Interviewer: The target is a tyrosine-protein phosphatase from Streptomyces, or possibly one domain of it: MSSGRHELSLLGALNARDLGGLPTAAHRPTLFRRLIRSGSLQELTSCDVEHLTQDLNVRHVIDLRSTVEVRREGPGPLAHAAGVTLHHLSLLTESAQGQDRVDTERAMPWHRTGEDGRPKAAGTTGHYLRYCAERPDSVVAALRIIARGDGATMVHCAMGKDRTGVVCALALETVGVDRQAIVADYMRSGQQMAEVVERLRDNPSYAADIRARPFSSMLPKPAFMWSLLAAFDDRFGGVRQWLTDQGWTDGDQRSLSSSLIG

The starting design is an 80-residue minibinder: MKNLISREELVDIISIALGIGESDDLEEQAEKARKRVEKFYKEGKMTEEFKELAYKFINAFKNEKYVEAHKLHKKIKSML

Predicted starting complex, target first:
């Protein structure tokens, strides 16, 4: 089992892993040191920064957090690392007036049901679809940055599960990674979710909302990611077609494929 | 042997089935999806073969057999 080779041992970040080694339809696995995912980067140590920039060749950081989250938490230690470009690409539509409070329902959806046993409002998959419907510009920009191939790109949000999971799943799907492997990677976020939640409970930006939630309601479920990809198939003719509708070119596709699988 | 179900009607069935993963009552949500399939079958909009595949898809999703459900989903779409 190669799952342990995907995890990153960072002192200040949780839910971090390299997305290399994933099986594709072309029978060439994804390349290491090209796409890395993570939860919050706010507490990276100087040793972490050196490891990311020197050993993993990180050149791009894609911050999927909302403007409110970045304002409250800051861009993190990688903002001052030589050779690293930070890209703030919120997946949430935000008011020009700005809010002082993080919208944790959209940012970190959790499993819950109404009186009739049905998911409330959008459910987890519904929130994932909304990221793409509301901020297709951020999604396309993120994939274009990953497609540059001039070093590793690190993608993150607060937990590294939801917004990060959507962007990563779309990138992997687009280059032909087996869906079972995409879902399995999404599910790895559960491995450190207890530690992620504990850290957020101690963070004033998230604490009240996190403490109000059952822990089990924040775990990933395979159904969420399978349903997301199925919804893209049904509504748009697939992720690749959806990207094309958003202006994704054949050149973009070749670049992303070259970046992630060679 | 033609399926007359529209893409919108298929999306409707699939949307109900996708809610199974979000539901506390998997059997109840699966039953809602099966009832929608039965409605379209009674309206003459699908073959018996298509109806049985849709039921298999719904049951696979209810039983958390997601790889099987994905394969059935692709097969159902190919019949449109």
């Amino acid at each position: 089992m190669s799952s342990g080779r995907h995890e990153l041992s960072l002192l200040g970040a949780l839910n971090a892993r390299d997305l290399g080694g994933l099986p594709t339809a072309a029978h060439r696995p994804t390349l290491f040191r090209r796409l890395i995912r993570s939860g919050s980067l706010q507490e990276l140590t100087s040793c972490d920064v050196e490891h990311l920039t020197q050993d993993l060749n990180v050149r791009h950081v894609i911050d999927l957090r909302s403007t409110v989250e970045v304002r409250r938490e800051g861009p993190g230690p990688l903002a001052h690392a030589a050779g690293v470009t930070l890209h703030h690409l919120s997946l949430l539509t935000e008011s020009a007036q700005g809010q002082d409070r993080v919208d944790t329902e959209r940012a970190m959806p959790w499993h819950r049901t109404g009186e009739d046993g049905r998911p409330k409002a959008a459910g987890t998959t519904g929130h994932y679809l909304r990221y793409c419907a509301e901020r297709p510009d951020s999604v396309v920009a993120a994939l274009r940055i990953i497609a540059r191939g001039d070093g590793a790109t690190m993608v993150h949000c607060a937990m590294g599960k939801d917004r990060t999971g959507v962007v990563c799943a779309l990138a992997l799907e687009t280059v032909g990674v087996d869906r079972q492997a995409i879902v399995a990677d999404y599910m790895r976020s559960g491995q450190q979710m207890a530690e992620v939640v504990e850290r957020l409970r101690d963070n004033p930006s998230y604490a009240a909302d996190i403490r109000a939630r059952p822990f089990s309601s924040m775990l990933p479920k395979p159904a969420f990611m399978w349903s997301l990809l199925a919804a893209f198939d049904d509504r748009f003719g697939g992720v690749r077609q959806w990207l094309t509708d958003q202006g994704w070119t054949d050149g973009d596709q070749r670049s992303l494929s070259s970046s992630l699988i060679g | 042997m033609k399926n007359l179900i529209s893409r919108e009607e298929l999306v409707d069935i699939i949307s109900i089935a996708l809610g199974i993963g979000e539901s506390d009552d998997l059997e109840e949500q699966a039953e809602k999806a099966r009832k929608r399939v039965e409605k379209f079958y009674k309206e003459g909009k699908m073959t018996e073969e298509f109806k049985e595949l849709a039921y298999k898809f719904i049951n696979a999703f209810k039983n958390e057999k997601y790889v099987e459900a994905h394969k059935l989903h692709k097969k159902i779409k190919s019949m449109l």

Which part of the target are we looking at?

Designer: A mostly helical surface that includes T124 to G126, R179, Q180 and the stretch from P222 to R235, with loop residues E115 and A121 to G123 alongside. Every structure and outcome here is a computed prediction, untested by experiment. The starting design, our first incumbent, has no reliable placement on the target.

Interviewer: Take E22K, a charge reversal in a binder loop, with no known contacts yet. Is it predicted to harm or help the complex?

Designer: To harm it, so the starting design stays. The variant is not reliably placed either, leaving no contacts to explain the result.

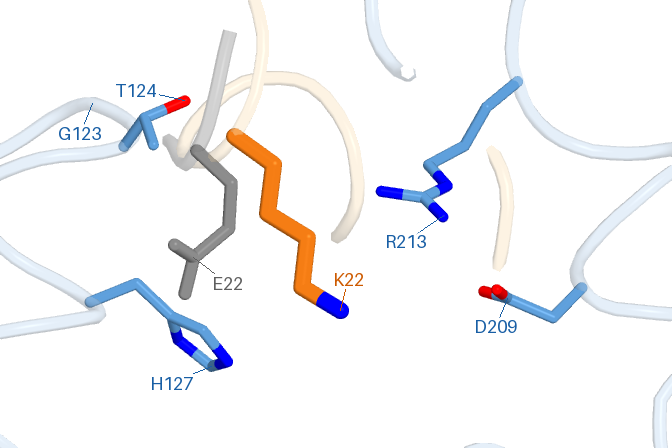
E22K near target G123, T124, H127, D209 and R213, with the old binder overlaid on the new pose, the old side chain gray, the new one orange and target residues blue. Dashes in these pictures mark polar contacts in a single prediction; the text goes by what most predictions agree on, which may be fewer bonds.

Interviewer: Y66F removes a hydroxyl from the binder's fourth helix, again with no known contacts. True or false: it favors predicted binding.

Designer: True, by a large margin, and it becomes the incumbent. A defined pose appears, with F66 against target P222, A223 and W226. That patch is largely nonpolar, so it probably suits a plain ring better than one whose hydroxyl needs a hydrogen-bond partner.

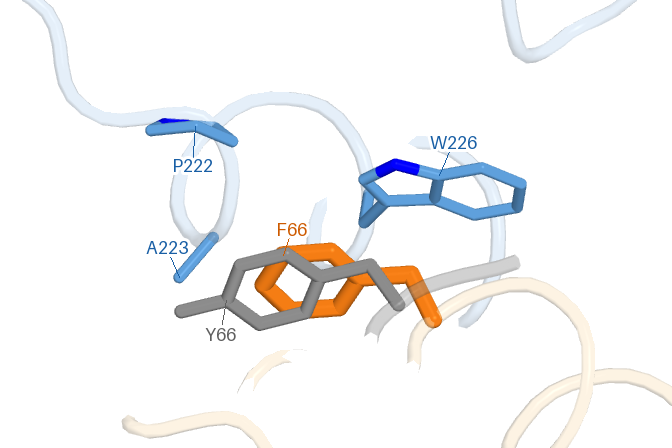
Y66F with target P222, A223 and W226.

Interviewer: In I14H/F66K, the binder's I14, in the first helix, starts against target D234, and F66 on that patch. Is the pair bad news for modelled binding?

Designer: Yes, very bad. The pose becomes uncertain. Lysine puts a charge where a nonpolar ring sat, a plausible cause, but histidine could also disturb the first helix, and the effects can't be separated.

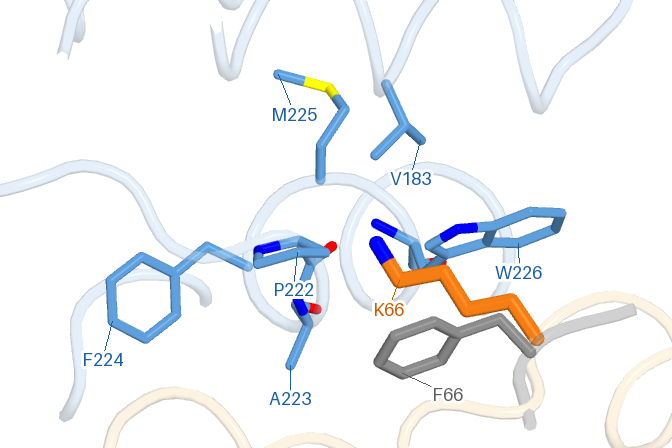
F66K overlaid on the earlier design's pose, with target V183 and P222 to W226.

Interviewer: Now L18A/G21P. The binder's L18, in the first helix, touches target S227, A230 and A231, and has a backbone hydrogen bond to S227. Loop residue G21 grazes target A122 and G126. Is this variant a stronger predicted binder?

Designer: No, far weaker, with no dependable pose. Alanine removes most of a packing side chain, while proline restricts a backbone that glycine left flexible. Either or both could be responsible.

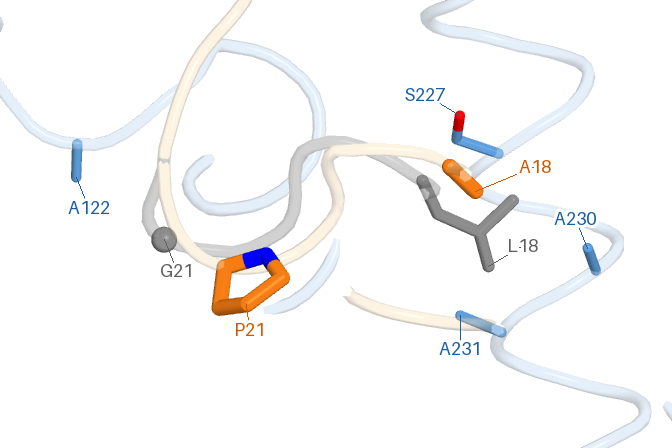
L18A/G21P with target A122, S227, A230 and A231.

Interviewer: L18Y puts an aromatic ring at that same leucine's place. Is it a weaker or stronger partner in the prediction?

Designer: Weaker, it appears. Y18 keeps the backbone hydrogen bond and the packing on S227 and A230, but not on A231, and the binder's H73 leaves A230. The ring may be too bulky for this surface of small residues.

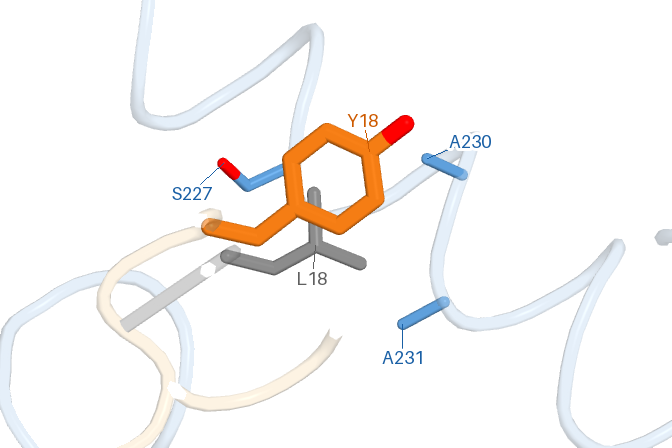
L18Y with target S227, A230 and A231.

Interviewer: S15A/F66Y changes a first-helix serine that hydrogen-bonds to target R235, and the ring lying on P222, A223 and W226. Does it reduce predicted affinity?

Designer: Yes, sharply, and the binder no longer settles into a clear pose. Alanine cannot make the serine's bond, and tyrosine brings back the hydroxyl whose removal helped. This variant can't apportion the loss.

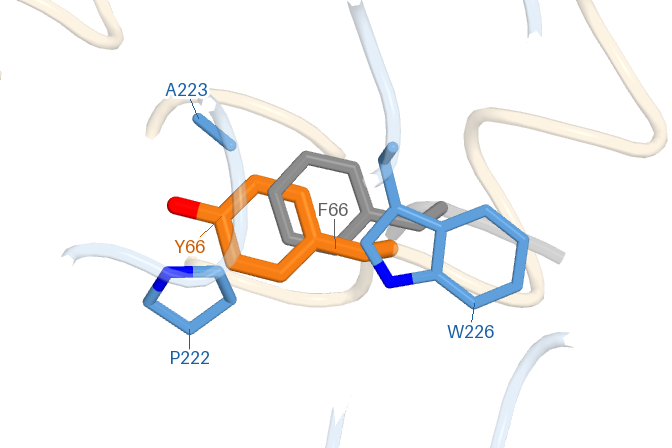
F66Y with target P222, A223 and W226.

Interviewer: In L18M/H70D, the leucine starts on target S227, A230 and A231, and the fourth-helix histidine on target W226. Harmful or helpful to the modelled complex?

Designer: Helpful, and both substitutions are carried forward. M18 keeps the backbone bond and packs on S227 and A230, while D70 only brushes W226. Other packing is lost: binder I14 with D234, I20 with R235, and V67 with W226. The contacts don't explain the gain, and neither substitution can take sole credit.

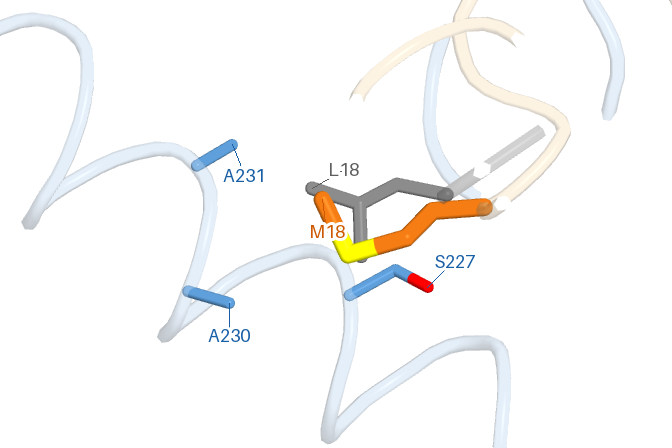
L18M with target S227, A230 and A231.

Interviewer: F66A trims the ring on P222, A223 and W226 to a methyl group. True or false: that favors predicted binding.

Designer: False; it strongly disfavors it. A66 reaches only W226. The binder's H73 regains A230, but M18 loses its backbone bond to S227. Being nonpolar is apparently not enough: the side chain must also span the patch.

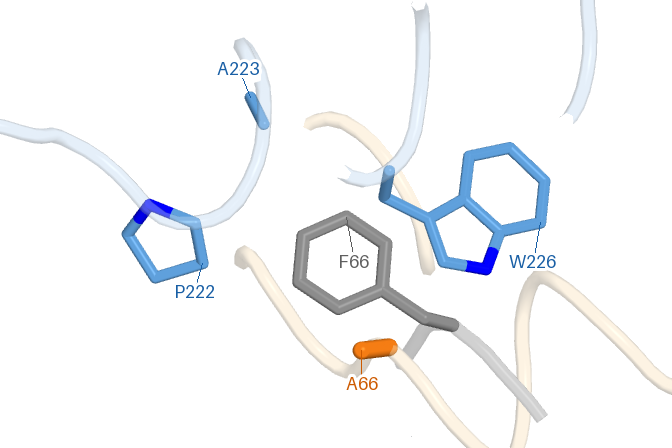
F66A with target P222, A223 and W226.

Interviewer: E22D shortens a loop glutamate that skims target A121, A122 and G123. Is that bad news for predicted binding?

Designer: No, neither good nor bad, so the incumbent stays. D22 skims the same residues plus K120, and binder G21 gains a backbone-to-backbone hydrogen bond with G123. Keeping the charge at such a light contact seems to change little in this design.

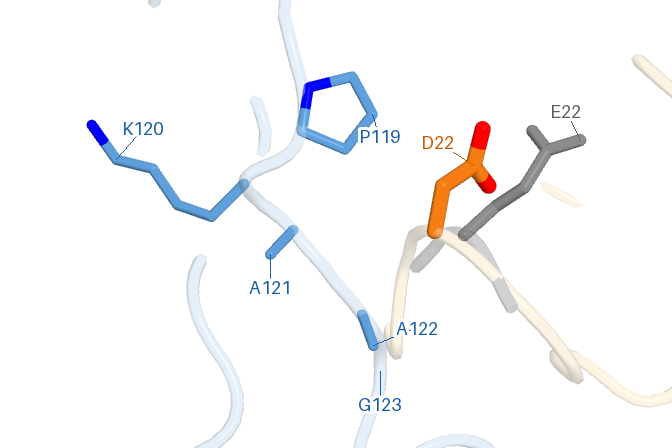
E22D with target P119 to G123.

Interviewer: E28K/A54L alters the binder's second and third helices, at positions with no steady target contact. Is the variant predicted to bind more strongly?

Designer: Yes, and it is the new incumbent. K28 just reaches target E115, while L54 still makes no steady contact. Elsewhere, binder H73 packs on A230 and K77 hydrogen-bonds to the backbone of D233. Lysine may suit the nearby acid, and leucine may firm up the binder's fold, but neither is tested alone.

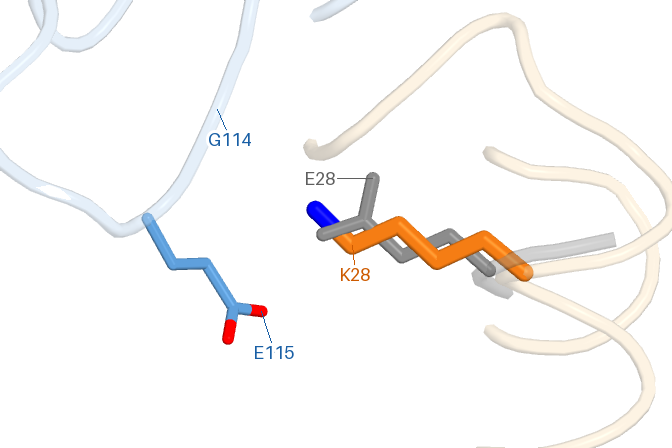
E28K with target G114 and E115.

Interviewer: Consider E22Y/K77H. E22 lightly touches target A121 to G123. K77, in the fourth helix, has that bond to D233 and a salt bridge with target D234. A weaker or stronger predicted partner?

Designer: Much weaker, it appears. Y22 packs on target P119, H77 packs on and hydrogen-bonds to D234, and binder R7 bonds to D234's backbone. However, the salt bridge and the D233 bond are gone. The shorter, mostly uncharged histidine may be a poor replacement beside these acids, though the tyrosine could share the blame.

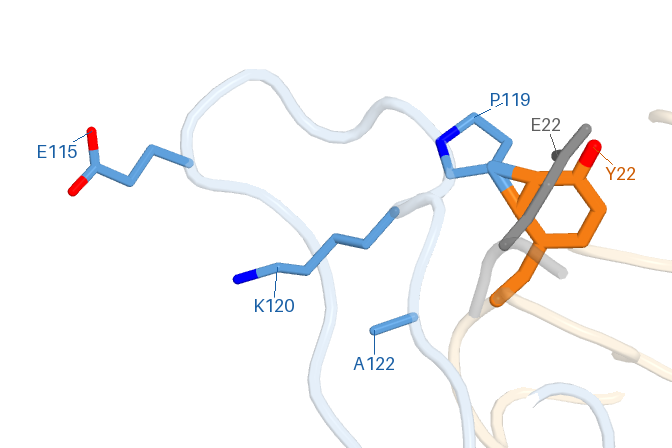
E22Y with target E115, P119, K120 and A122.

Interviewer: M18L restores leucine where methionine packs on target S227 and A230 and has a backbone bond to S227. Does it lower computed affinity?

Designer: No, it leaves it about the same, and methionine stays. L18 makes the same contacts, while binder G21 gains a backbone bond with G123 and I20 loses S227. Either medium-sized nonpolar chain seems to fit. That hints that H70D drove the earlier paired gain, although the background has since changed.

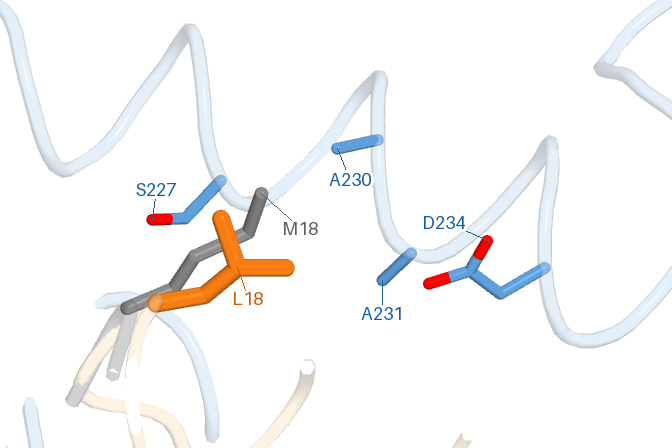
M18L with target S227, A230, A231 and D234.

Interviewer: In V11I/G21K, the first-helix valine rests on target D234, and the glycine grazes target A121, A122 and G126. Harmful or helpful, by prediction?

Designer: Very harmful. I11 still packs on D234, and K21 only brushes A122. Binder I20 loses S227, and D24 loses its hydrogen bonds to target T124 and its backbone. With the losses clustered around position 21, I suspect the loop needs glycine's flexibility, but V11I isn't ruled out.

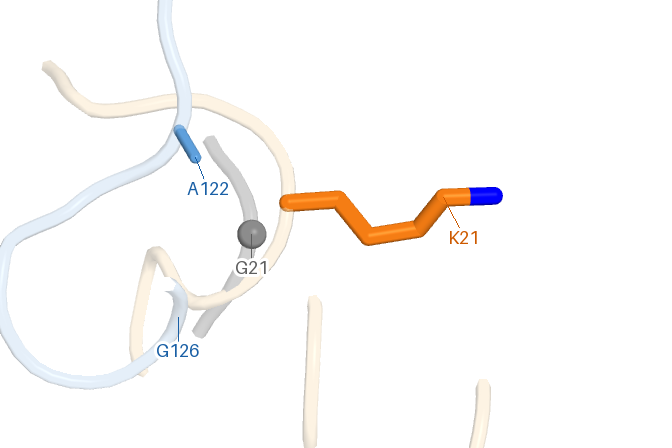
G21K with target A122 and G126.

Interviewer: Take E22D on the present incumbent, where the glutamate still skims A121 to G123. True or false: it favors modelled binding.

Designer: False; this time it strongly disfavors it. The pose shifts. D22 packs on target G123 and F224 and bonds to T124's backbone, and binder G21 makes a backbone bond to K221. Meanwhile binder S15 loses R235, and I20 loses T125 and S227. The new contacts apparently don't repay those losses. The same substitution was neutral before E28K/A54L, so its effect seems to depend on context.

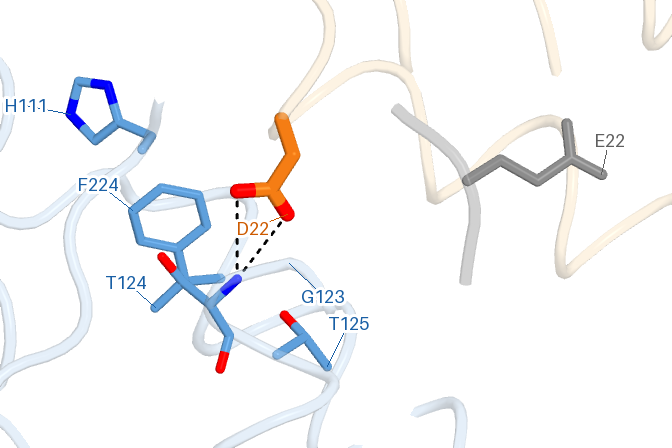
E22D with the old binder overlaid on the new pose, showing target H111, G123, T124, T125 and F224.

Interviewer: M18L/K56Q changes the methionine on target S227 and A230, and a third-helix lysine with no steady target contact. Bad news for computed binding?

Designer: No, roughly neutral, and neither is kept. L18 preserves methionine's contacts, and Q56 stays clear of the interface. Binder R7 gains a bond to D234's backbone, while I20 loses S227. Since M18L alone is neutral too, K56Q probably matters little.

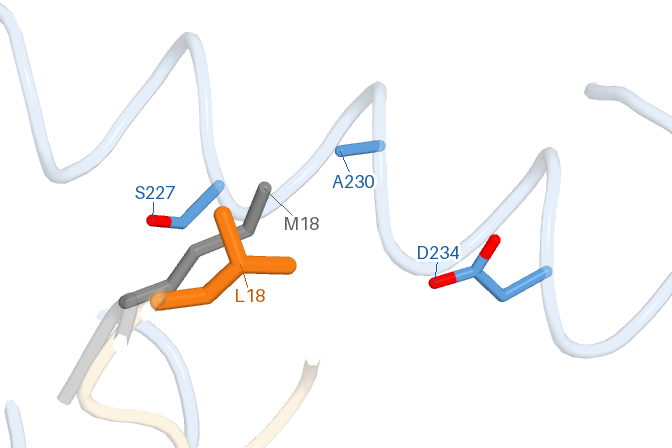
M18L with target S227, A230 and D234.

Interviewer: F66Y on its own adds a hydroxyl to the ring on P222, A223 and W226. Is that a stronger predicted binder than the incumbent?

Designer: No, weaker. Y66 touches the same residues, but the pose shifts. Binder G21 makes a backbone bond to K221, and E22 packs on G123 and bonds to T124's backbone, while S15 loses R235 and I20 loses T125 and S227. Accommodating the hydroxyl probably displaces the binder from its better arrangement.

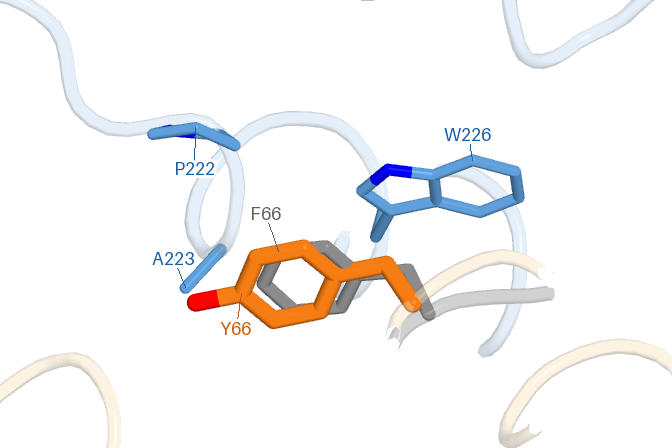
F66Y with target P222, A223 and W226.

Interviewer: Which design comes out best overall?

Designer: The one carrying L18M/E28K/A54L/Y66F/H70D. It is predicted to bind far better than the start, with a confidently modelled interface. Its sequence is: MKNLISREELVDIISIAMGIGESDDLEKQAEKARKRVEKFYKEGKMTEEFKELLYKFINAFKNEKFVEADKLHKKIKSML

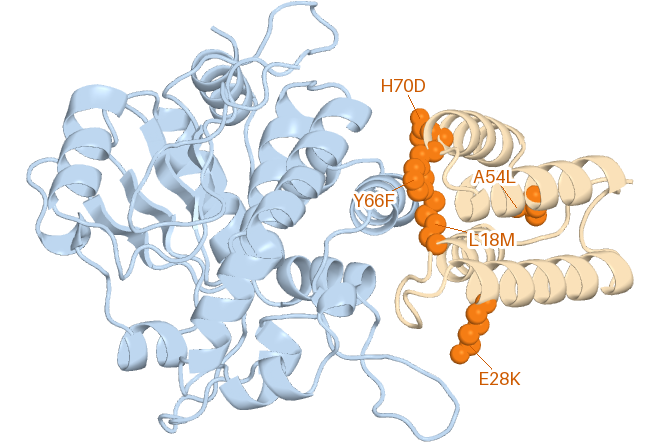
The final complex, with the target pale blue, the binder pale orange and the side chains that differ from the start as orange spheres.

Interviewer: What does this target want from a binder?

Designer: Above all, the predictions favor phenylalanine at binder position 66, covering target P222, A223 and W226, with binder F61 also on A223. They favor methionine or leucine at 18, against S227 and A230.

Around that nonpolar center, the best model pairs opposite charges: binder D70 with target R179, and K77 with D234. Binder S15 hydrogen-bonds to R235, H73 to D234 and D24 to T124, while V11, I20 and V67 add packing. None of these is tested alone, so their individual worth is less certain.

The predictions argue against tyrosine or alanine at 66 and tyrosine at 18. They also suggest keeping E22 and, more tentatively, G21. Even a new hydrogen bond in that loop can accompany weaker predicted binding when the pose shifts and S15 and I20 lose their partners.